User: A methionine on one helix of the target, an adenylyl-sulfate kinase from Candidatus Woesearchaeota, lies against several side chains of a nanobody binder.

Target: MIIWITGMSASGKTAIANELYPLIKSKYKHTILLDGDVFRDLHNNDVDHSMEGRKKNGERICQMCHFLDKQGIHVICASLAPFHELREWNRANYSKYFEVFLDVPLNVLVQRDPKGLYKMAMNGEMKNMVGIDLPFPTPRKPDVIVNNIGDRTPKEIAEEIFSKLNLDN

Starting nanobody: EVQLQASGGGLVQPGGSLRLSCAASGITIRYAWMSWYRQAPGKQREVVATINTDGSTLYQDSVEGRFTISRDMAKNTVYLQMNSLKPEDTAVYFCNAMDTEGDGDEYWGQGTQVTVSS

In silico complex, binder last:
Amino acid sequence: MIIWITGMSASGKTAIANELYPLIKSKYKHTILLDGDVFRDLHNNDVDHSMEGRKKNGERICQMCHFLDKQGIHVICASLAPFHELREWNRANYSKYFEVFLDVPLNVLVQRDPKGLYKMAMNGEMKNMVGIDLPFPTPRKPDVIVNNIGDRTPKEIAEEIFSKLNLDN
Amino acid sequence: EVQLQASGGGLVQPGGSLRLSCAASGITIRYAWMSWYRQAPGKQREVVATINTDGSTLYQDSVEGRFTISRDMAKNTVYLQMNSLKPEDTAVYFCNAMDTEGDGDEYWGQGTQVTVSS
Repeated sequence: MIIWITGMSASGKTAIANELYPLIKSKYKHTILLDGDVFRDLHNNDVDHSMEGRKKNGERICQMCHFLDKQGIHVICASLAPFHELREWNRANYSKYFEVFLDVPLNVLVQRDPKGLYKMAMNGEMKNMVGIDLPFPTPRKPDVIVNNIGDRTPKEIAEEIFSKLNLDN
Repeated sequence: EVQLQASGGGLVQPGGSLRLSCAASGITIRYAWMSWYRQAPGKQREVVATINTDGSTLYQDSVEGRFTISRDMAKNTVYLQMNSLKPEDTAVYFCNAMDTEGDGDEYWGQGTQVTVSS
């Protein structure tokens, strides 16, 4: 099973994935967490943050998830990956694909932004910021939409996601 | 076909005001991230204001408090109200749309010249 947590920068992907991991691990011993930034580090950051570089990184993540899925390993993936074609491929090729969309208003993302990336992009200090000069196509068929505006803890959100996975057979 | 028609540029004295308009057709601005960019001679095009589908706005620090981006959904039009204009604001201004309902396609309007000169 592949659980993909997607959303714009500062939407809470990593925090929620970290809280979801022990819940999934308690059901499935062979569970791993795959963070998109850590995955870039594994490849020595050999692709940039342009749409082309993001697509190549996204394709690599999708293929790794597919390899693990075929061996019965469960993956929690935290990655922005703003591509419908990758989402469609994932749904068609994984044994079970569960897509979580963290839907957060831009003003909340900017206030939260722990790295200051949105303001840096607005001030010309960086390029290739999804939500400023690169698009984020809205997921068409998310299994869960989470409005992560800070009214709930990451743990509470992870518990909601876990309950909606319907893992009890 | 998506078309973005920017207008409202002109010559204005320092401290003056202008209102830019971007009339959209072939796309519904409710489902697009709408932005204003500017390009001064010999410089790279830079974003100055954006309005997201949720109505949230974000500004470049150099224009925050002076410029206001807004939308009229009924007219399918985006505005940039520019107050307290400075010579540094002299540029060609471009309207930009990024569709959130499609594949994230990006569209550009033709520029409108803003000149701030005494």

How should I read the results?

Reply: Every structure and binding outcome here is computed, not measured. Numbering is sequential along each chain, not an antibody scheme. Changed residues are the binder's, and the residues they contact are the target's. Each variant is compared with the baseline, the best design so far.

User: Take glutamine in place of Asn52, which rests on Leu106 from CDR2, and threonine in place of CDR3's Glu101, which grazes Arg140. True or false: this variant binds less tightly than the baseline.

Reply: True, it is predicted to bind far less tightly. No reliable pose emerges. Glutamine may be too long to sit beside Leu106, but either change could be responsible.

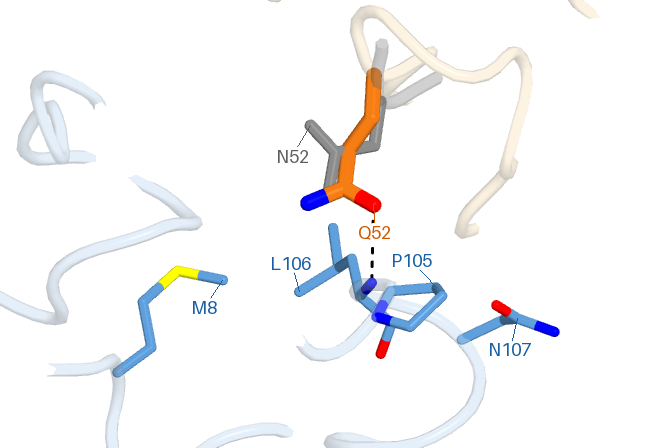
Glutamine in place of Asn52 near Pro105, Leu106 and Asn107, with old side chains gray, new ones orange and target residues blue. Here and below, any dashes link polar atoms that lie close in one sampled model; a bond that most other predictions lack is treated as absent in the text.

User: Next is phenylalanine in place of Asn52, with proline in place of Ser56, which lies against Leu106 and hydrogen-bonds to Asn107. Is affinity expected to increase?

Reply: No; a large decrease is expected, with no dependable placement. The ring may crowd Leu106, while proline lacks serine's hydroxyl and could distort CDR2.

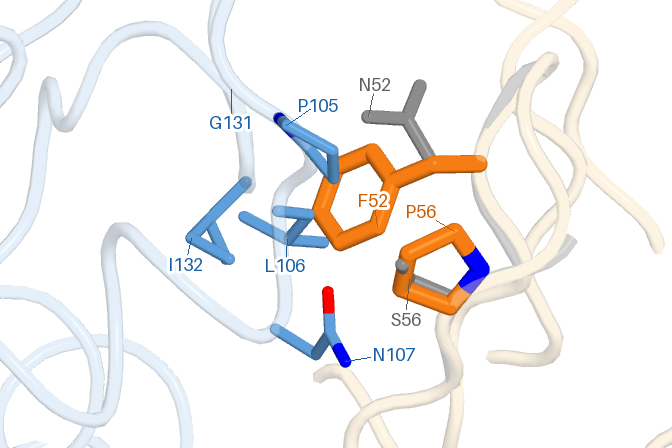
Phenylalanine 52 and proline 56 laid onto the baseline pose near Leu106 and Asn107.

User: CDR1's Trp33 contacts Met8, Gly131 and Phe136. In CDR2, Asp54 meets Pro105 and hydrogen-bonds to Leu106's backbone, and Leu58 covers Val110 and Met122. Rate phenylalanine in place of Trp33, leucine in place of Asp54 and tyrosine in place of Leu58.

Reply: Very harmful, by prediction, and the pose is uncertain. Two hydrophobic contacts change shape and a hydrogen-bonding group disappears, so the cause is unclear.

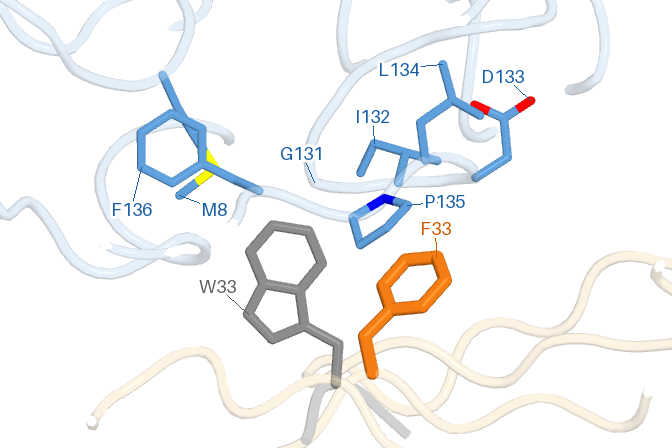
Phenylalanine in place of Trp33 near Met8, Gly131 and Phe136.

User: Now pair phenylalanine in place of Trp33 with serine in place of CDR3's Gly104, which brushes Pro135 and Pro137. True or false: binding weakens.

Reply: True, predicted binding falls sharply, without a trustworthy pose. The smaller ring may underfill tryptophan's space, or the loop may need glycine's flexibility.

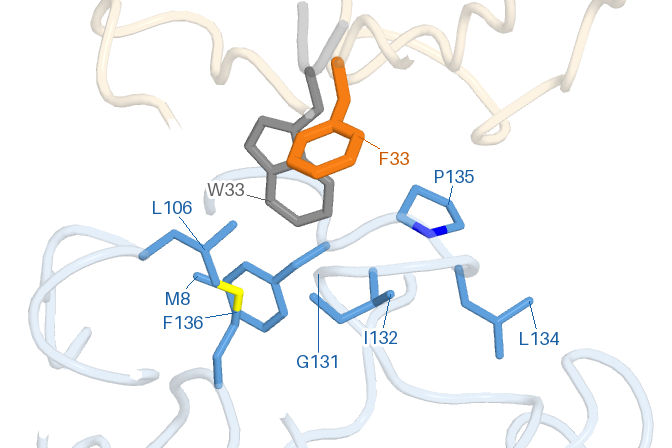
Phenylalanine in place of Trp33 among Met8, Leu106, Gly131 and Phe136.

User: Should affinity rise with isoleucine in place of Gly104 and tryptophan in place of Tyr59, whose backbone hydrogen-bonds to Lys119 from CDR2?

Reply: No; a steep drop is expected, and the binder finds no settled position. Isoleucine may be too bulky beside the target's prolines. A backbone bond does not depend directly on the side chain, so tryptophan's part is unclear.

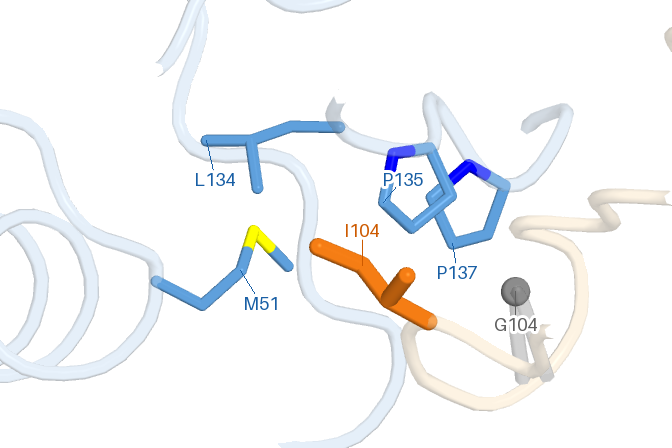
Isoleucine in place of Gly104, laid onto the baseline pose near Pro135 and Pro137.

User: In CDR3, Gly102's backbone hydrogen-bonds to His84, and the binder's Asp103 forms a salt bridge with Arg140. Rate leucine in place of Tyr59, asparagine in place of Gly102 and leucine in place of Asp103.

Reply: Strongly harmful, most likely; no convincing complex is predicted. Losing aspartate's polar group is one plausible cause among three changes.

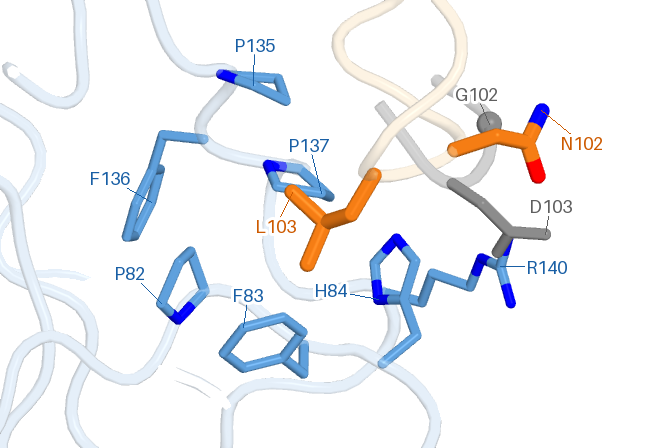
Asparagine 102 and leucine 103 laid onto the baseline pose near His84 and Arg140.

User: Consider threonine in place of Gly102 and glutamate in place of Asp105, a CDR3 residue with no lasting contact. True or false: this binds less tightly.

Reply: False; it is predicted to bind more tightly and becomes the baseline. Thr102 only skims His84, Pro137 and Arg140, and Glu105 makes no stable contact. However, the backbones of Thr100 and Glu101 gain hydrogen bonds to His84 and Arg140, respectively, while the binder's Asp103 loses its salt bridge. Trp33 trades Phe136 for Leu106. The gain may come from CDR3 resettling.

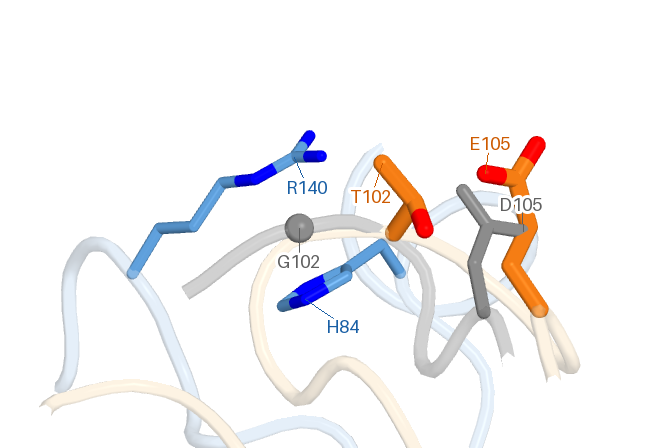
Threonine 102 and glutamate 105, shown with His84 and Arg140.

User: Glu101's backbone now bonds to His84 and Arg140, and CDR3's Glu106 grazes Asp133. Are glutamine in place of Asn52, threonine in place of Glu101 and proline in place of Glu106 expected to raise affinity?

Reply: No; a large decrease is expected, with no credible pose. Crowding at position 52 is again possible, though nothing isolates it.

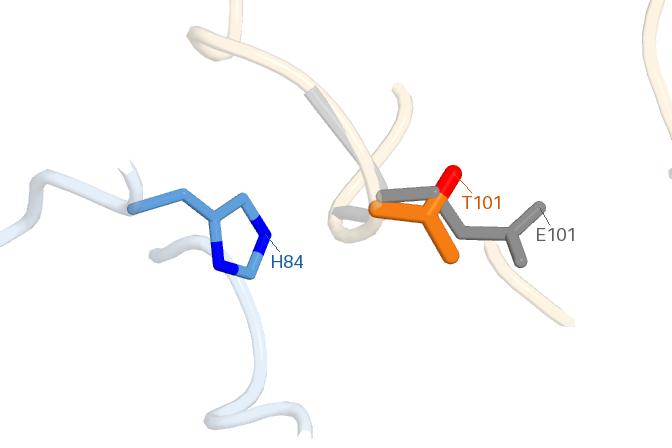
Threonine in place of Glu101, laid onto the baseline pose near His84.

User: Trp33 now contacts Met8, Leu106 and Gly131, and Asp54 still meets Pro105 and Leu106. Rate phenylalanine in place of Trp33 with glutamate in place of Asp54.

Reply: Very harmful, according to the prediction. Phe33 keeps only Gly131, and Glu54 loses aspartate's contacts and sits near the like charge of the target's Asp103. Every variant with Phe33 fares badly, suggesting that tryptophan's larger ring is needed to span this patch.

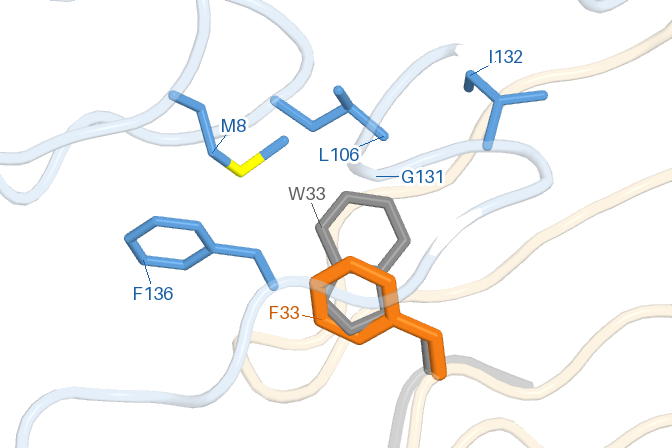
Phenylalanine in place of Trp33 beside Met8, Leu106 and Gly131.

User: Take leucine in place of Asp99, which brushes Pro135, arginine in place of Thr102 and aspartate in place of Glu106. True or false: binding weakens.

Reply: True, modelled binding is far weaker and the pose is unresolved. All three CDR3 residues touch the target only lightly beforehand, so their contacts do not explain it.

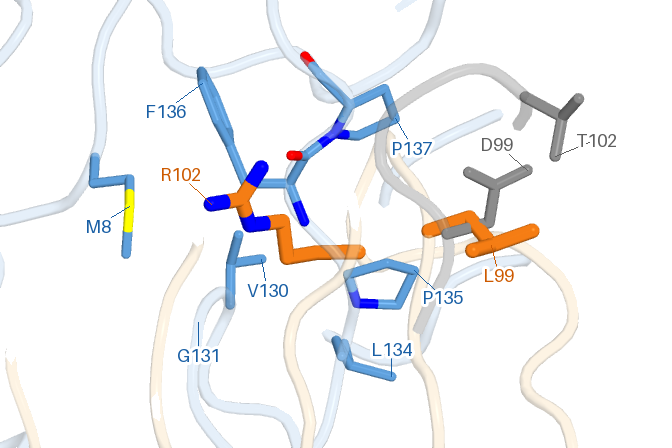
Leucine 99 and arginine 102 laid onto the baseline pose near Pro135, Phe136 and Pro137.

User: On this baseline, is glutamine in place of Asn52, beside Leu106, with threonine in place of Glu101 expected to increase affinity?

Reply: No; a large decrease is again expected, without a reliable pose. The resettled CDR3 apparently does not rescue this pair.

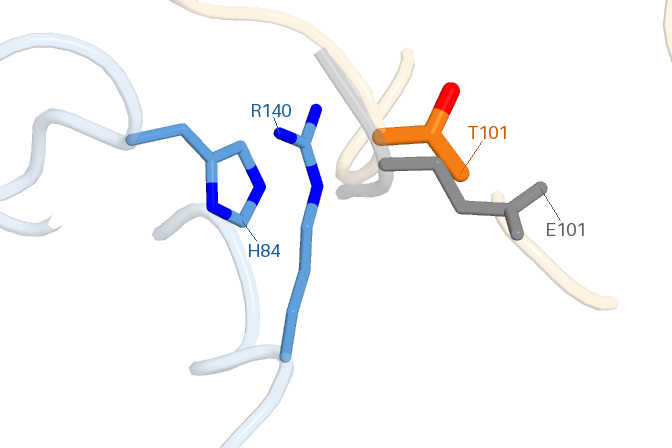
Threonine in place of Glu101 near His84 and Arg140.

User: CDR2's Thr50 rests on Met122, and Leu58 on Val110, Tyr118 and Met122. The binder's Asp103 now lies against Phe83 and His84, hydrogen-bonding to the backbones of His84 and Glu85 despite Glu85's like charge. Rate phenylalanine in place of Thr50, methionine in place of Leu58 and tyrosine in place of Asp103.

Reply: Severely harmful, most likely, with no clear placement predicted. Phenylalanine may crowd Met122, and tyrosine probably cannot reproduce aspartate's bonds at the start of that helix.

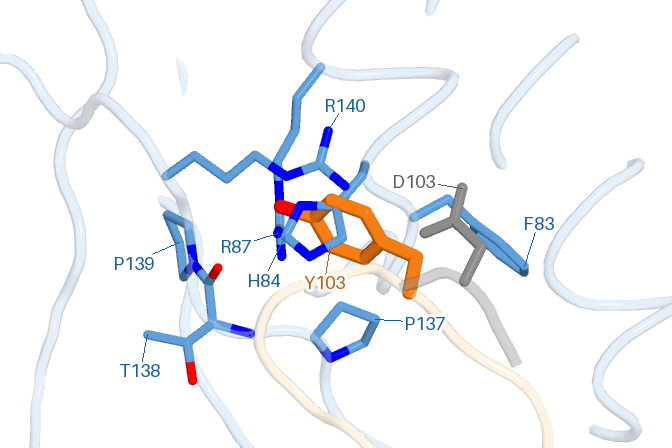
Tyrosine in place of the binder's Asp103, laid onto the baseline pose near Phe83 and His84.

User: Ser56 touches Leu106 and hydrogen-bonds to Asn107. Take glycine in place of Ser56, threonine in place of Glu101 and arginine in place of Thr102. True or false: this binds less tightly.

Reply: False; tighter binding is predicted, and all three changes enter the baseline. Gly56 just grazes Leu106, Thr101 keeps both backbone bonds, and Arg102 skims the same residues as threonine, so contacts do not explain the gain. Since Thr101 is tolerated here, Gln52 becomes the likelier culprit in their shared variants.

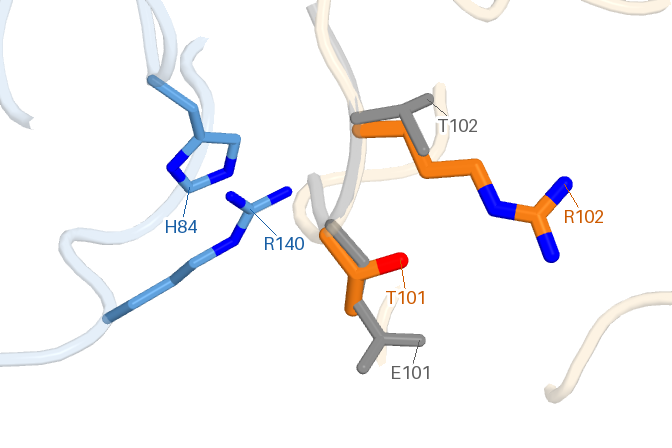
Threonine 101 and arginine 102 near His84 and Arg140.

User: CDR1's Ser35 brushes Ile132. Is affinity expected to rise with threonine in place of Ser35, valine in place of Tyr59 and glycine in place of the binder's Asp103?

Reply: No; a large fall is expected, and the pose is uncertain. Glycine removes the carboxylate that bonds to His84 and Glu85, though the other changes may contribute.

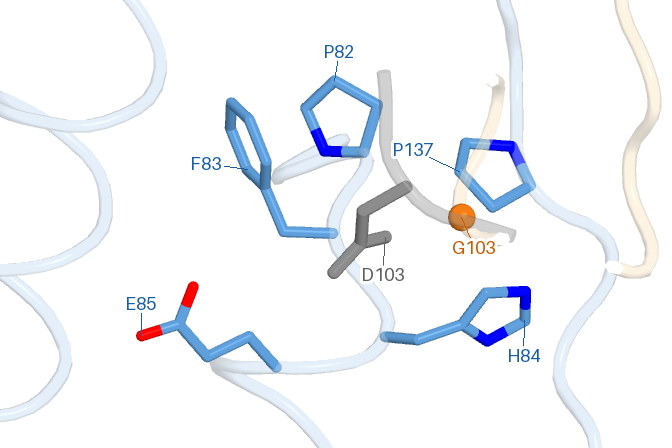
Glycine in place of the binder's Asp103, laid onto the baseline pose near His84 and Glu85.

User: Rate isoleucine in place of Tyr59, by Lys119, with arginine in place of the binder's Asp103, by Glu85.

Reply: Very harmful, by prediction, with no dependable pose. Arginine complements Glu85's charge, but its side chain cannot accept hydrogen bonds from backbone amides, which may matter more. Position 59 remains a confounder.

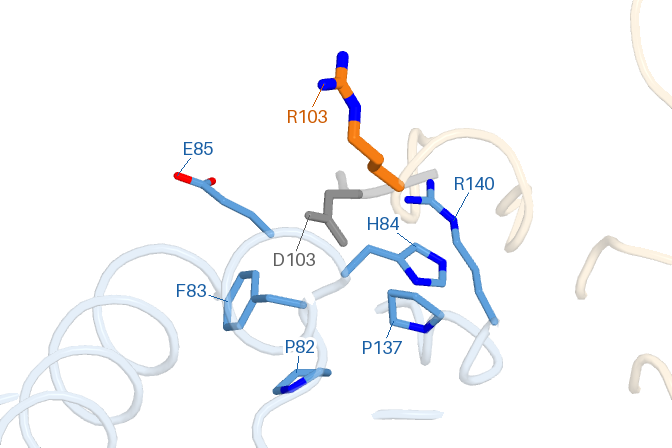
Arginine in place of the binder's Asp103, laid onto the baseline pose near His84, Glu85 and Arg140.

User: Thr100 bonds through its backbone to His84 and Thr138, and through its hydroxyl to Thr138. Take aspartate in place of Asn52 and alanine in place of Thr100. True or false: binding weakens.

Reply: True, predicted binding is far weaker. Ala100 keeps the backbone bonds but loses the hydroxyl's. Asp52 stays on Leu106 and takes over Asp54's bond to its backbone, Asp54 nears the target's Asp103, and Thr50 shifts from Met122 to Leu106. The missing hydroxyl or the added charge could be responsible.

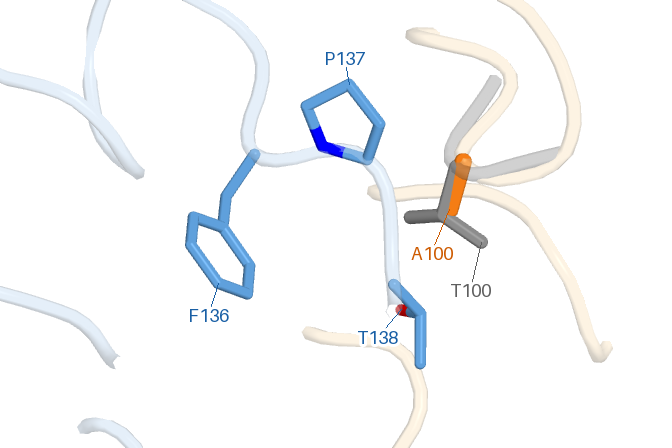
Alanine in place of Thr100 near Pro137 and Thr138.

User: CDR3's Met98 lies against Leu134 and Pro135, and Glu106 grazes Asp133. Are glutamine in place of Met98 and proline in place of Glu106 expected to increase affinity?

Reply: Yes, an increase is expected, and both join the baseline. Gln98 hydrogen-bonds to Ile132's backbone and still touches Pro135, which Pro106 now also rests against. These gains, and one less acid near Asp133, may outweigh Asp54 losing its Leu106 bond and approaching the target's Asp103. Neither change can take sole credit.

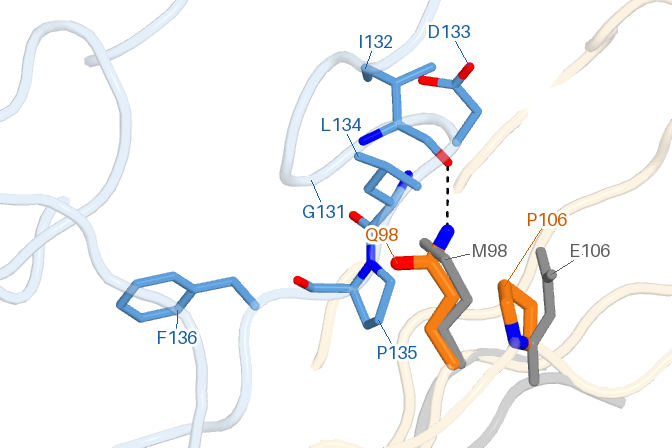
Glutamine 98 and proline 106 near Ile132, Asp133 and Pro135.

User: Rate tyrosine in place of Asn52, on Leu106, with proline in place of Leu58, on Val110, Tyr118 and Met122.

Reply: Strongly harmful, most likely; no reliable complex is predicted. Tyrosine may not fit, and proline could both disrupt the strand and uncover that hydrophobic patch.

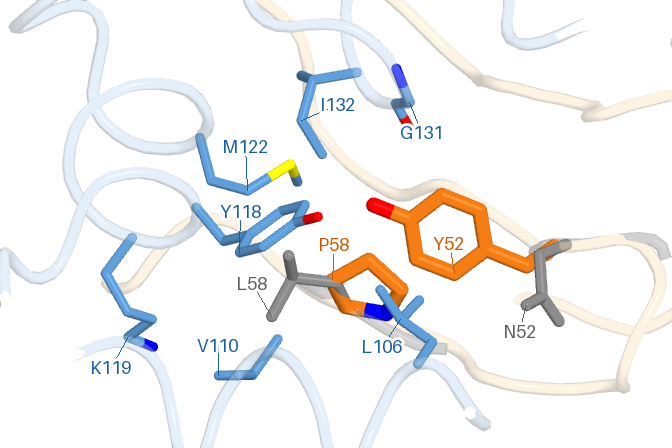
Tyrosine 52 and proline 58 laid onto the baseline pose near Leu106, Val110, Tyr118 and Met122.

User: Which design is best overall?

Reply: The one carrying Gly56, Gln98, Thr101, Arg102, Glu105 and Pro106. It is predicted to bind far better than the start, with a confidently modelled interface.

Final nanobody: EVQLQASGGGLVQPGGSLRLSCAASGITIRYAWMSWYRQAPGKQREVVATINTDGGTLYQDSVEGRFTISRDMAKNTVYLQMNSLKPEDTAVYFCNAQDTTRDGEPYWGQGTQVTVSS

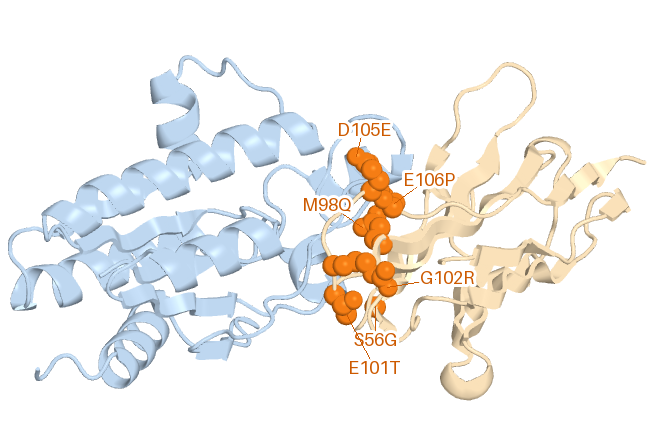
The final complex, with the target pale blue, the binder pale orange and changed side chains as orange spheres.

User: What does this target want from a binder?

Reply: The predictions favor tryptophan at binder position 33 across Met8, Leu106 and Gly131, a compact, neutral Asn52 on Leu106, and Val47, Thr50 and Leu58 around Met122. The framework acids Asp61 and Glu64 pair with Lys119, though no variant tests them.

In CDR3, they favor hydrogen bonds to the target's backbone, from Gln98 to Ile132, Thr100 to Thr138 and Asp103 to His84 and Glu85, along with Pro106 against Pro135. Positions 101 and 102 accept different side chains.

They disfavor a smaller ring at 33, larger or charged residues at 52, and replacing Leu58, Tyr59, Thr100, Asp103 or Gly104. Each warning is an inference, since every variant combines changes.